An antibody against this site on YcnE, a putative monooxygenase from Bacillus, has to satisfy several kinds of chemistry at once. A strand offers backbone groups for hydrogen bonding, hydrophobic side chains lie between that strand and a helical stretch, and charged residues around them need either water or a partner.

The target sequence is: MIVLQAYIKVKPEKREEFLSEAQSLVQHSRAEEGNAQYDLFEKVGEENTFVMLEKWKDEAAMKFHNETAHFQGFVAKGKELLSAPLDVVRTELSE

The starting Fv is: VH: QVQLQESGPGLVKPSQTLSLTCSFSGFSFTNAIIRLGWIRQPSGKGLEWLAYINVSGIKYYNPSLKSRLTISKDTSKNQVSLKITSVTAADTAVYFCARTEFFYDDYWGQGTLVTVSS VL: DIQMTQSTSSLSASVGDRVTITCRASQRIHIILAWYQQKPGKAVKLLIYYAKYLDSGVPSRFSGSGSGTDYTLTISSLQQEDFATYFCQQDRNDTVTFGQGTKLEIK

Co-folded model of the target and the binder:
């Protein structure tokens, strides 16, 4: 099991567009067979600071996810929507 | 500001091991979307990817060269290194250090020439 | 392995010309295609990522397009500083391949 914490800082003027794009990303990512969790959280008291909490079955599931249109479309918009590059922390869980 | 600086031996004799080091600065190698690695270019020829390593130490190698390549990192020195064993004249090239964000190389070093000659 | 083919190795053009450079993949790739510019004595520079998005500071005269197996880099009005070699690249996370390059020369 692979856990990702993707830290996301959004430009204030792009908040609504980001939330719309993120909702679509979450919906499609949860439909992937290899996905165990895909949830977006906002930091209490720090508007426009988010974390995406992701759980993936294995490396093959993550490779598949990285090749999907919904993931690539979201990442490609990152320079327009985000105030900083994504910061992703990876943790591997043993069973 | 992101900087990548290659360091290499300049000249290596055939059958020896070529060792390269890339010193980086201006970013933390703690982000899972970043890979660091090596691309080479023989004189008058195209670019050939060699290897990448990510923050977790997962290594990716060019399949045609994998048996001769070893990539490693030293996070305490902000360095990524490549070894190529059993070199021949075909390994003569300019060697570039590169940083990948997701799936594209957004920063490249200036390159270092390595010549394999008797 | 995915092979990337740039069928034109050298192209001659004049300042002000519209130039198109092509890249073909041996099998379908999604949008993970990048274009790079290389000038002698200079660092290699990212121009376009994800087939069509310009990297920061890249002039708007550059554009990318394509899908599946066929991709293009277009320079709408060639400038003196655009004479260089251009490479396409695909990255499938565990393997990376480049086209052999297209050298753009002054006519």
């Amino acid at each position: 099991m692979i856990v990702l914490q993707a830290y996301i800082k959004v430009k204030p003027e792009k908040r609504e567009e980001f939330l719309s794009e993120a909702q679509s990303l979450v919906q499609h990512s949860r439909a992937e067979e290899g996905n165990a969790q895909y949830d977006l959280f906002e930091k209490v008291g720090e508007e426009n600071t988010f974390v995406m909490l992701e759980k993936w079955k294995d490396e093959a599931a993550m490779k598949f996810h990285n090749e999907t249109a919904h993931f690539q479309g979201f990442v490609a918009k990152g320079k327009e929507l985000l105030s900083a590059p994504l910061d992703v922390v990876r943790t591997e869980l043993s069973e | 500001q992101v900087q990548l600086q290659e360091s290499g031996p300049g000249l290596v004799k055939p059958s020896q091991t070529l060792s390269l080091t890339c010193s980086f600065s201006g970013f933390s190698f703690t982000n899972a979307i970043i890979r660091l690695g090596w691309i080479r270019q023989p004189s008058g020829k195209g670019l050939e990817w060699l290897a990448y390593i990510n923050v977790s130490g997962i290594k990716y190698y060019n399949p045609s060269l994998k048996s001769r390549l070893t990539i490693s990192k030293d996070t305490s020195k902000n360095q990524v290194s490549l070894k190529i064993t059993s070199v021949t004249a075909a390994d003569t090239a300019v060697y570039f250090c590169a940083r990948t964000e997701f799936f594209y190389d957004d920063y490249w070093g200036q390159g270092t020439l390595v010549t394999v000659s008797s | 392995d995915i092979q990337m083919t740039q069928s034109t190795s050298s192209l001659s053009a004049s300042v002000g010309d519209r130039v198109t450079i092509t890249c073909r993949a041996s099998q379908r790739i999604h949008i993970i295609l990048a274009w790079y510019q290389q000038k002698p004595g200079k660092a290699v520079k990212l121009l376009i990522y994800y087939a069509k998005y310009l990297d920061s500071g890249v002039p708007s005269r550059f554009s990318g397009s394509g899908s599946g197996t066929d991709y293009t880099l277009t320079i709408s009005s060639l400038q003196q500083e655009d004479f260089a070699t251009y490479f396409c690249q695909q990255d499938r996370n565990d393997t990376v391949t480049f086209g052999q390059g297209t050298k753009l020369e002054i006519k």

All the structures here are computed, as is every verdict on whether a replacement helps, hurts or leaves binding alone; nothing is measured. Numbering runs sequentially along each chain and follows no antibody scheme.

In the starting model, heavy Asn31, Ala32 and Ile33 of CDR-H1 lie along target Leu86 to Val88. From CDR-H3, heavy Phe102 rests against target Phe71, Val75 and Leu86. The light chain covers the helical face, where its Asp55, Arg92 and Asp94 pair with target Lys79, Glu67 and Lys63, respectively. This design is the current lead until something scores above it, and each variant is built on the lead of the moment.

Heavy Thr30 to Leu, together with heavy Ile58 to Asp, scores below the current lead. Heavy Thr30 only grazes target Val88, and heavy Ile58, in CDR-H2, brushes target Glu59, Arg90 and Glu92. An aspartate near those glutamates could be repelled, but the variant has no reliable modelled pose, and the effects of the two replacements cannot be separated.

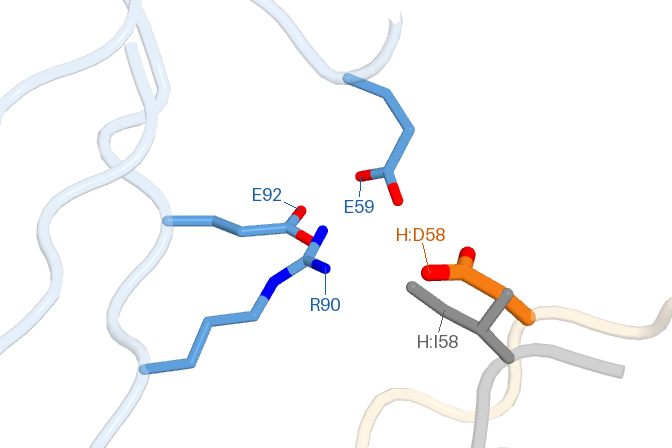
Heavy Ile58 to Asp is shown with the old side chain in gray, the new one in orange, and target Glu59, Arg90 and Glu92 in blue. Dashes in these pictures mark polar contacts in a single prediction; the text goes by what most predictions agree on, which may be fewer bonds.

With light Arg92 to Ile, predicted affinity falls sharply. This CDR-L3 arginine forms a salt bridge with target Glu67, which a short, uncharged isoleucine cannot do. No dependable complex emerges, but leaving the glutamate without its partner is the likely cost.

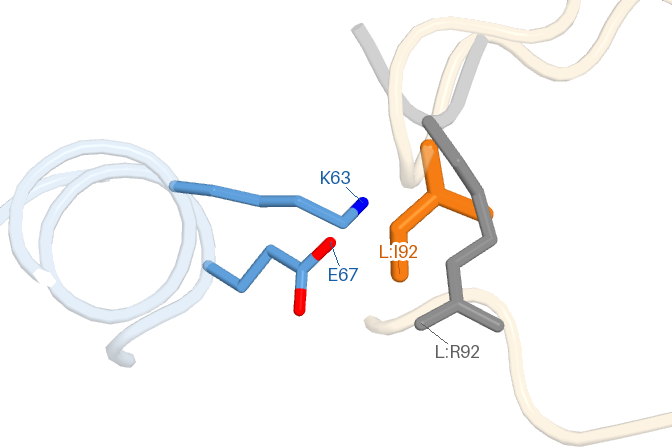
Light Arg92 to Ile is laid onto the earlier design's pose beside target Lys63 and Glu67.

Heavy Ile58 to Trp scores far below the current lead. The isoleucine sits at the rim, just within reach of target Glu59, Arg90 and Glu92. A bulky indole may be hard to fit among those charged side chains, although the model cannot place this variant with confidence.

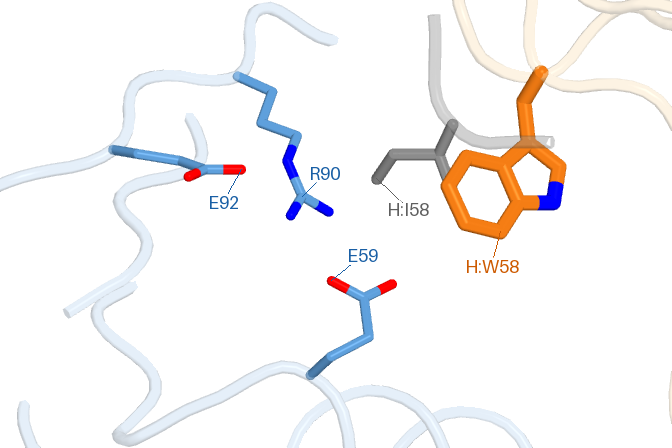
Heavy Ile58 to Trp appears with target Glu59, Arg90 and Glu92.

Predicted affinity falls on changing heavy Thr100 to Ser. This CDR-H3 threonine has no stable contact with the target and the variant's pose is uncertain, so contacts do not explain the loss. Perhaps the branched side chain helps shape the loop that carries heavy Phe102.

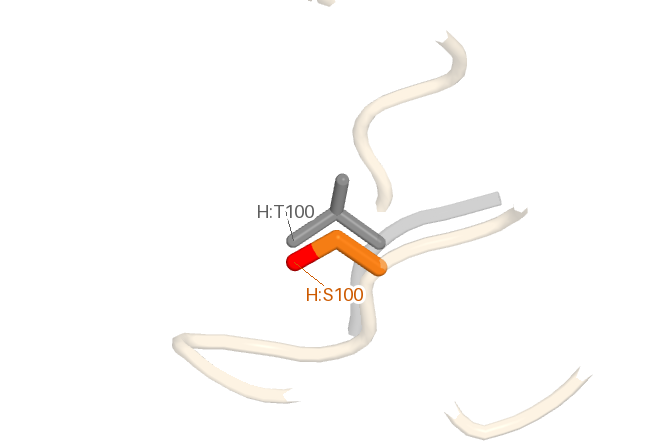
Heavy Thr100 to Ser is shown with no target residue near enough to draw.

Heavy Ile58 to His brings a large fall in predicted affinity. Where isoleucine skims target Glu59, Arg90 and Glu92, histidine gives no trustworthy pose. Both it and the larger tryptophan do badly, which suggests that the aliphatic, branched shape matters, possibly for the antibody's own packing.

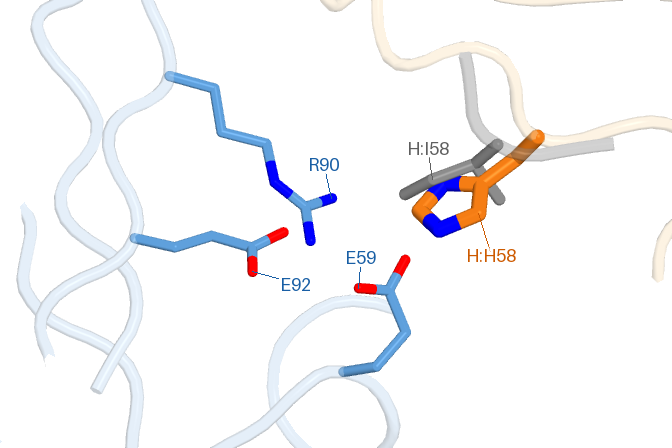
Heavy Ile58 to His is drawn beside target Glu59, Arg90 and Glu92.

The variant pairing heavy Asn31 to Thr with light Tyr49 to Pro scores far below the current lead. Heavy Asn31 hydrogen bonds to the backbone of target Leu86 and Val88 and leans on Asp87, while light Tyr49, a framework residue, lies against target Lys79. Threonine lacks the amide, and proline removes the aromatic ring while constraining the backbone. Either could be responsible, and there is no credible pose to decide between them.

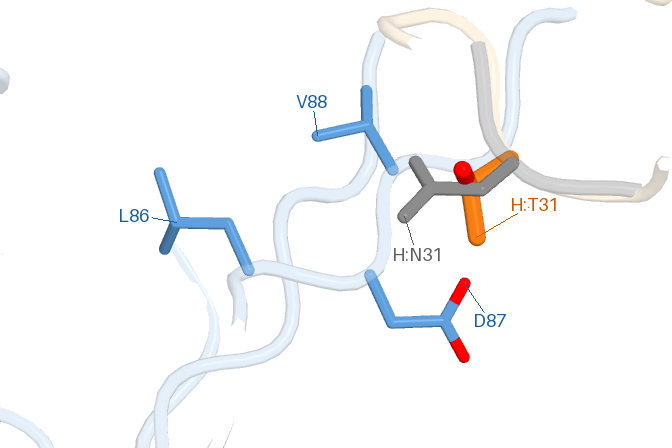
Heavy Asn31 to Thr is superimposed on the earlier design's pose with target Leu86, Asp87 and Val88.

Changing heavy Asn31 to Pro makes predicted affinity fall steeply. Asparagine can both donate and accept hydrogen bonds, which suits the backbone of target Leu86 and Val88. Proline can donate none and may also bend CDR-H1 away from the strand, though the new geometry is unresolved.

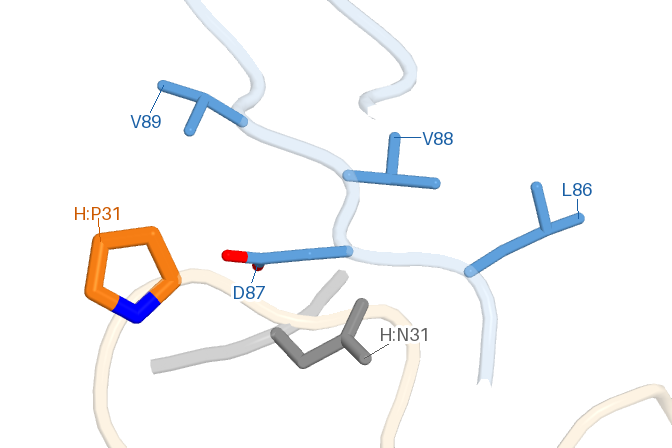
Heavy Asn31 to Pro is placed on the earlier design's pose next to target Leu86, Asp87, Val88 and Val89.

Heavy Val55 to Pro, together with heavy Phe103 to Asp, scores above the current lead. Heavy position 55, in CDR-H2, has no lasting target contact with either side chain. Heavy Phe103 lies against target Asn66 and Phe71, whereas the aspartate only grazes Asn66. Elsewhere, light His30 and Ile32 gain contact with target Glu67, while light Ile32 leaves target Gln72 and light Tyr50 leaves target Ala76. Proline may stiffen its loop, or losing the phenyl ring may let the light chain settle differently; neither replacement can be credited alone. Both are carried forward in the new lead.

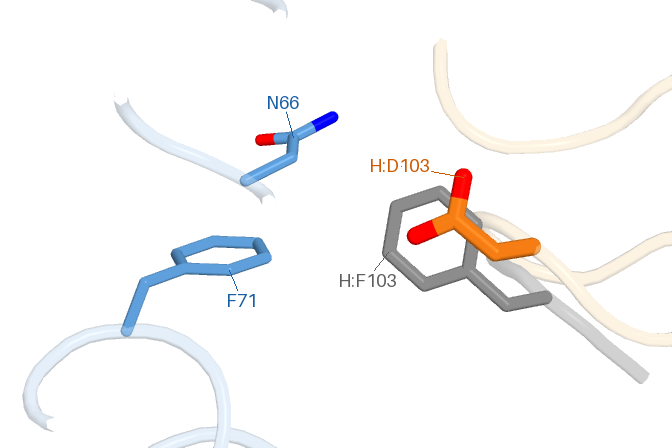
Heavy Phe103 to Asp is shown with target Asn66 and Phe71.

For heavy Asn31 to Val, the score lands far below the current lead. Valine is close to asparagine in size, but its side chain cannot hydrogen bond to the backbone of target Leu86 and Val88, and no convincing pose results. Taken with the threonine and proline variants, this points to a need for the amide.

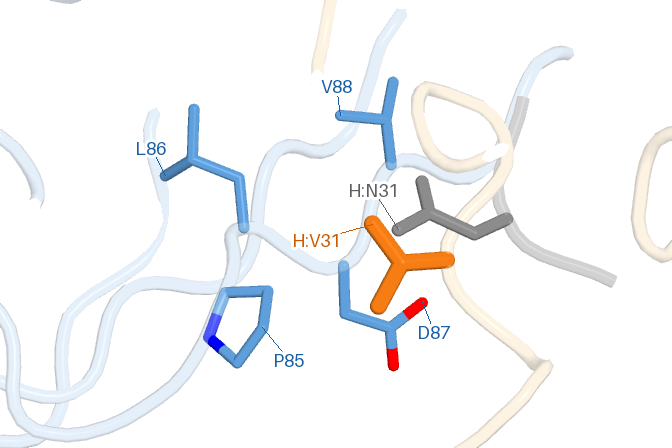
Heavy Asn31 to Val appears alongside target Pro85, Leu86, Asp87 and Val88.

Predicted affinity falls a long way when heavy Tyr104 to Met is combined with light Tyr50 to Thr. Heavy Tyr104 has only glancing contact with target Val75 and Lys79, while light Tyr50, in CDR-L2, sits against target Gln72 and Val75. Removing both rings plausibly leaves the helix poorly covered, but the pose is unreliable and the share of each replacement is unknown.

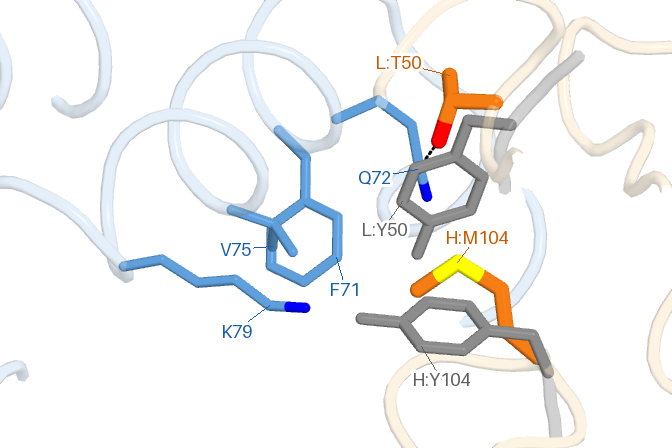
Light Tyr50 to Thr and heavy Tyr104 to Met are drawn with target Phe71, Gln72, Val75 and Lys79.

Heavy Ala32 to Asp with light Tyr49 to Trp scores far below the current lead. The alanine nestles against target Val88 and shares a backbone-to-backbone hydrogen bond with it, and light Tyr49 now touches target Ala76 as well as Lys79. A carboxylate pressed against valine would be costly to desolvate, and tryptophan may crowd the helix. Without a settled pose, both remain possibilities.

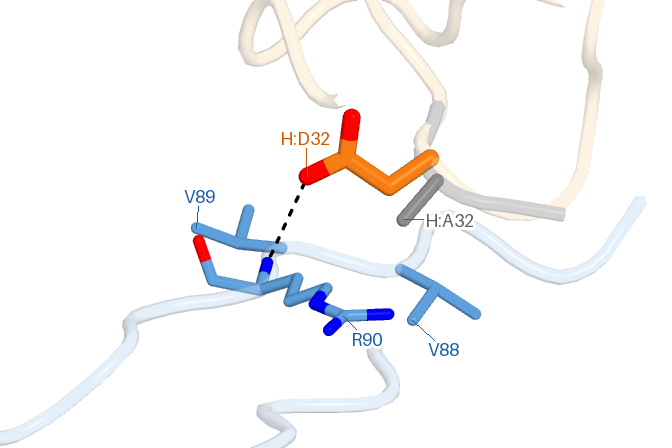
Heavy Ala32 to Asp is shown near target Val88, Val89 and Arg90.

Light His30 to Asn leaves predicted affinity about where it is. Both side chains at this CDR-L1 position rest on target Glu67, and asparagine adds a hydrogen bond to it. Such a bond may gain little because it displaces similar bonds to water. The current lead keeps its histidine.

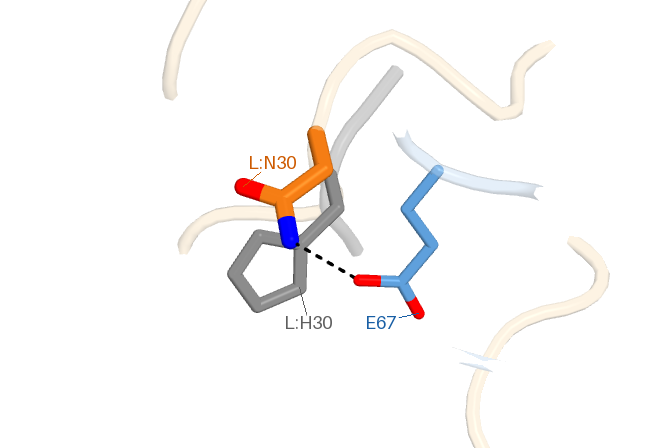
Light His30 to Asn appears beside target Glu67.

With heavy Asn54 to Asp, predicted affinity rises. Neither residue at this CDR-H2 position keeps a contact with the target, so the contacts offer no explanation. The replacement adds negative charge with almost no change in shape, and might act through longer-range electrostatics or loop conformation. It joins the current lead.

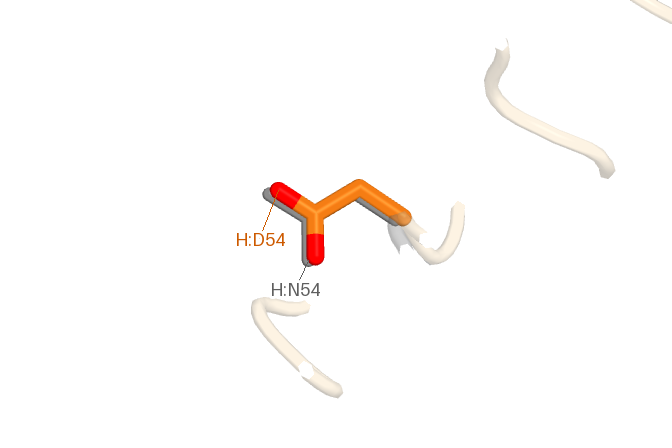
Heavy Asn54 to Asp is drawn with no target residue in range.

Light Tyr49 to Arg scores below the current lead. Tyrosine lies against target Ala76 and Lys79, whereas arginine merely brushes Val75 and Ala76. An aromatic ring suits the methyl of alanine and the hydrocarbon stem of lysine; arginine probably gives up that fit while bringing a like charge toward the lysine.

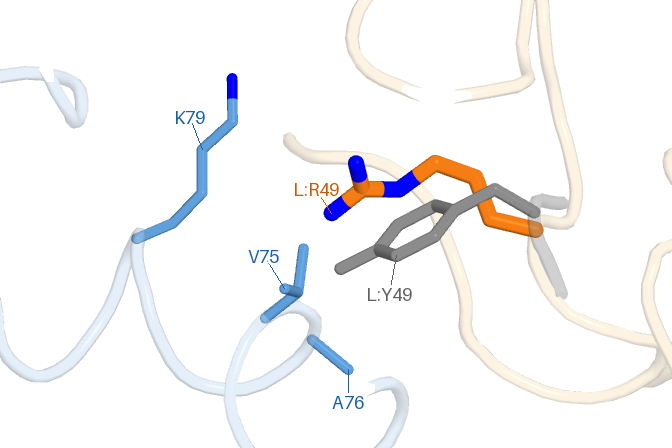
Light Tyr49 to Arg is shown with target Val75, Ala76 and Lys79.

On changing heavy Ala32 to Val, predicted affinity falls. Valine keeps the backbone hydrogen bond and the packing with target Val88, and even reaches target Arg90, so no lost contact accounts for the result. Its branched side chain may strain the close approach of the backbones, a preference for small size that would also fit the aspartate variant.

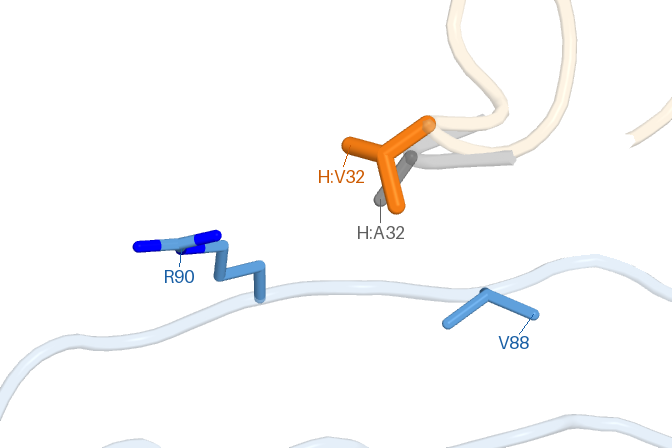
Heavy Ala32 to Val appears with target Val88 and Arg90.

Light Ile31 to Asn scores far above the current lead. The CDR-L1 isoleucine presses on target Gln72, which the asparagine hardly reaches. Next door, light His30 gains a backbone hydrogen bond to that glutamine. Target Lys79 also changes partners, losing its salt bridge to light Asp55 and gaining one to heavy Glu101, plus a hydrogen bond to heavy Tyr104. A reasonable inference is that taking a hydrophobic side chain off a polar residue lets the antibody sit more favorably along the helix. This replacement is kept.

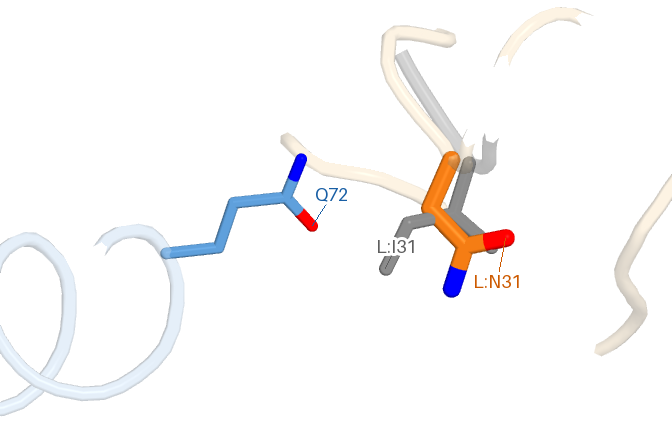
Light Ile31 to Asn is drawn beside target Gln72.

The best design overall carries heavy Asn54 to Asp, heavy Val55 to Pro, heavy Phe103 to Asp and light Ile31 to Asn. It scores far above the start, and its interface is predicted with confidence.

Its sequence is: VH: QVQLQESGPGLVKPSQTLSLTCSFSGFSFTNAIIRLGWIRQPSGKGLEWLAYIDPSGIKYYNPSLKSRLTISKDTSKNQVSLKITSVTAADTAVYFCARTEFDYDDYWGQGTLVTVSS VL: DIQMTQSTSSLSASVGDRVTITCRASQRIHNILAWYQQKPGKAVKLLIYYAKYLDSGVPSRFSGSGSGTDYTLTISSLQQEDFATYFCQQDRNDTVTFGQGTKLEIK

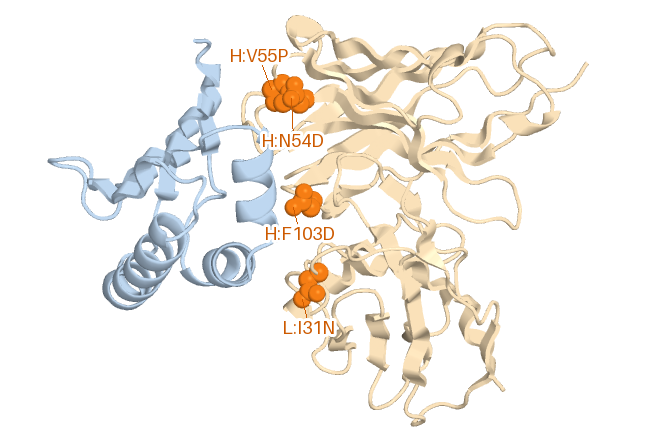
The whole final complex is shown with the target in pale blue, the binder in pale orange and the side chains that differ from the start as orange spheres.

Along the target's strand, the predictions favor an amide at heavy 31 for the backbone of target Leu86 and Val88, followed by a small alanine at heavy 32. On the helical face, they favor tyrosine at light 49 and, less certainly, at light 50 and heavy 104, which are only changed together. The target's charges are best met by opposite ones, most clearly Glu67 by light Arg92. The final model also pairs heavy Glu101 with target Lys79 and light Asp94 with target Lys63, and sets heavy Phe102 on the hydrophobic patch, though no variant tests those positions.

Around this core, the predictions prefer asparagine to isoleucine at light 31, favor aspartate at heavy 54, and favor heavy Pro55 and Asp103 as a pair. Light 30 accepts histidine or asparagine. They argue against removing the amide of heavy Asn31 or the charge of light Arg92, enlarging heavy Ala32, or putting arginine at light 49. They also argue against replacing heavy Ile58 with an aromatic residue or trimming heavy Thr100 to serine, even though these positions have little or no contact with the target.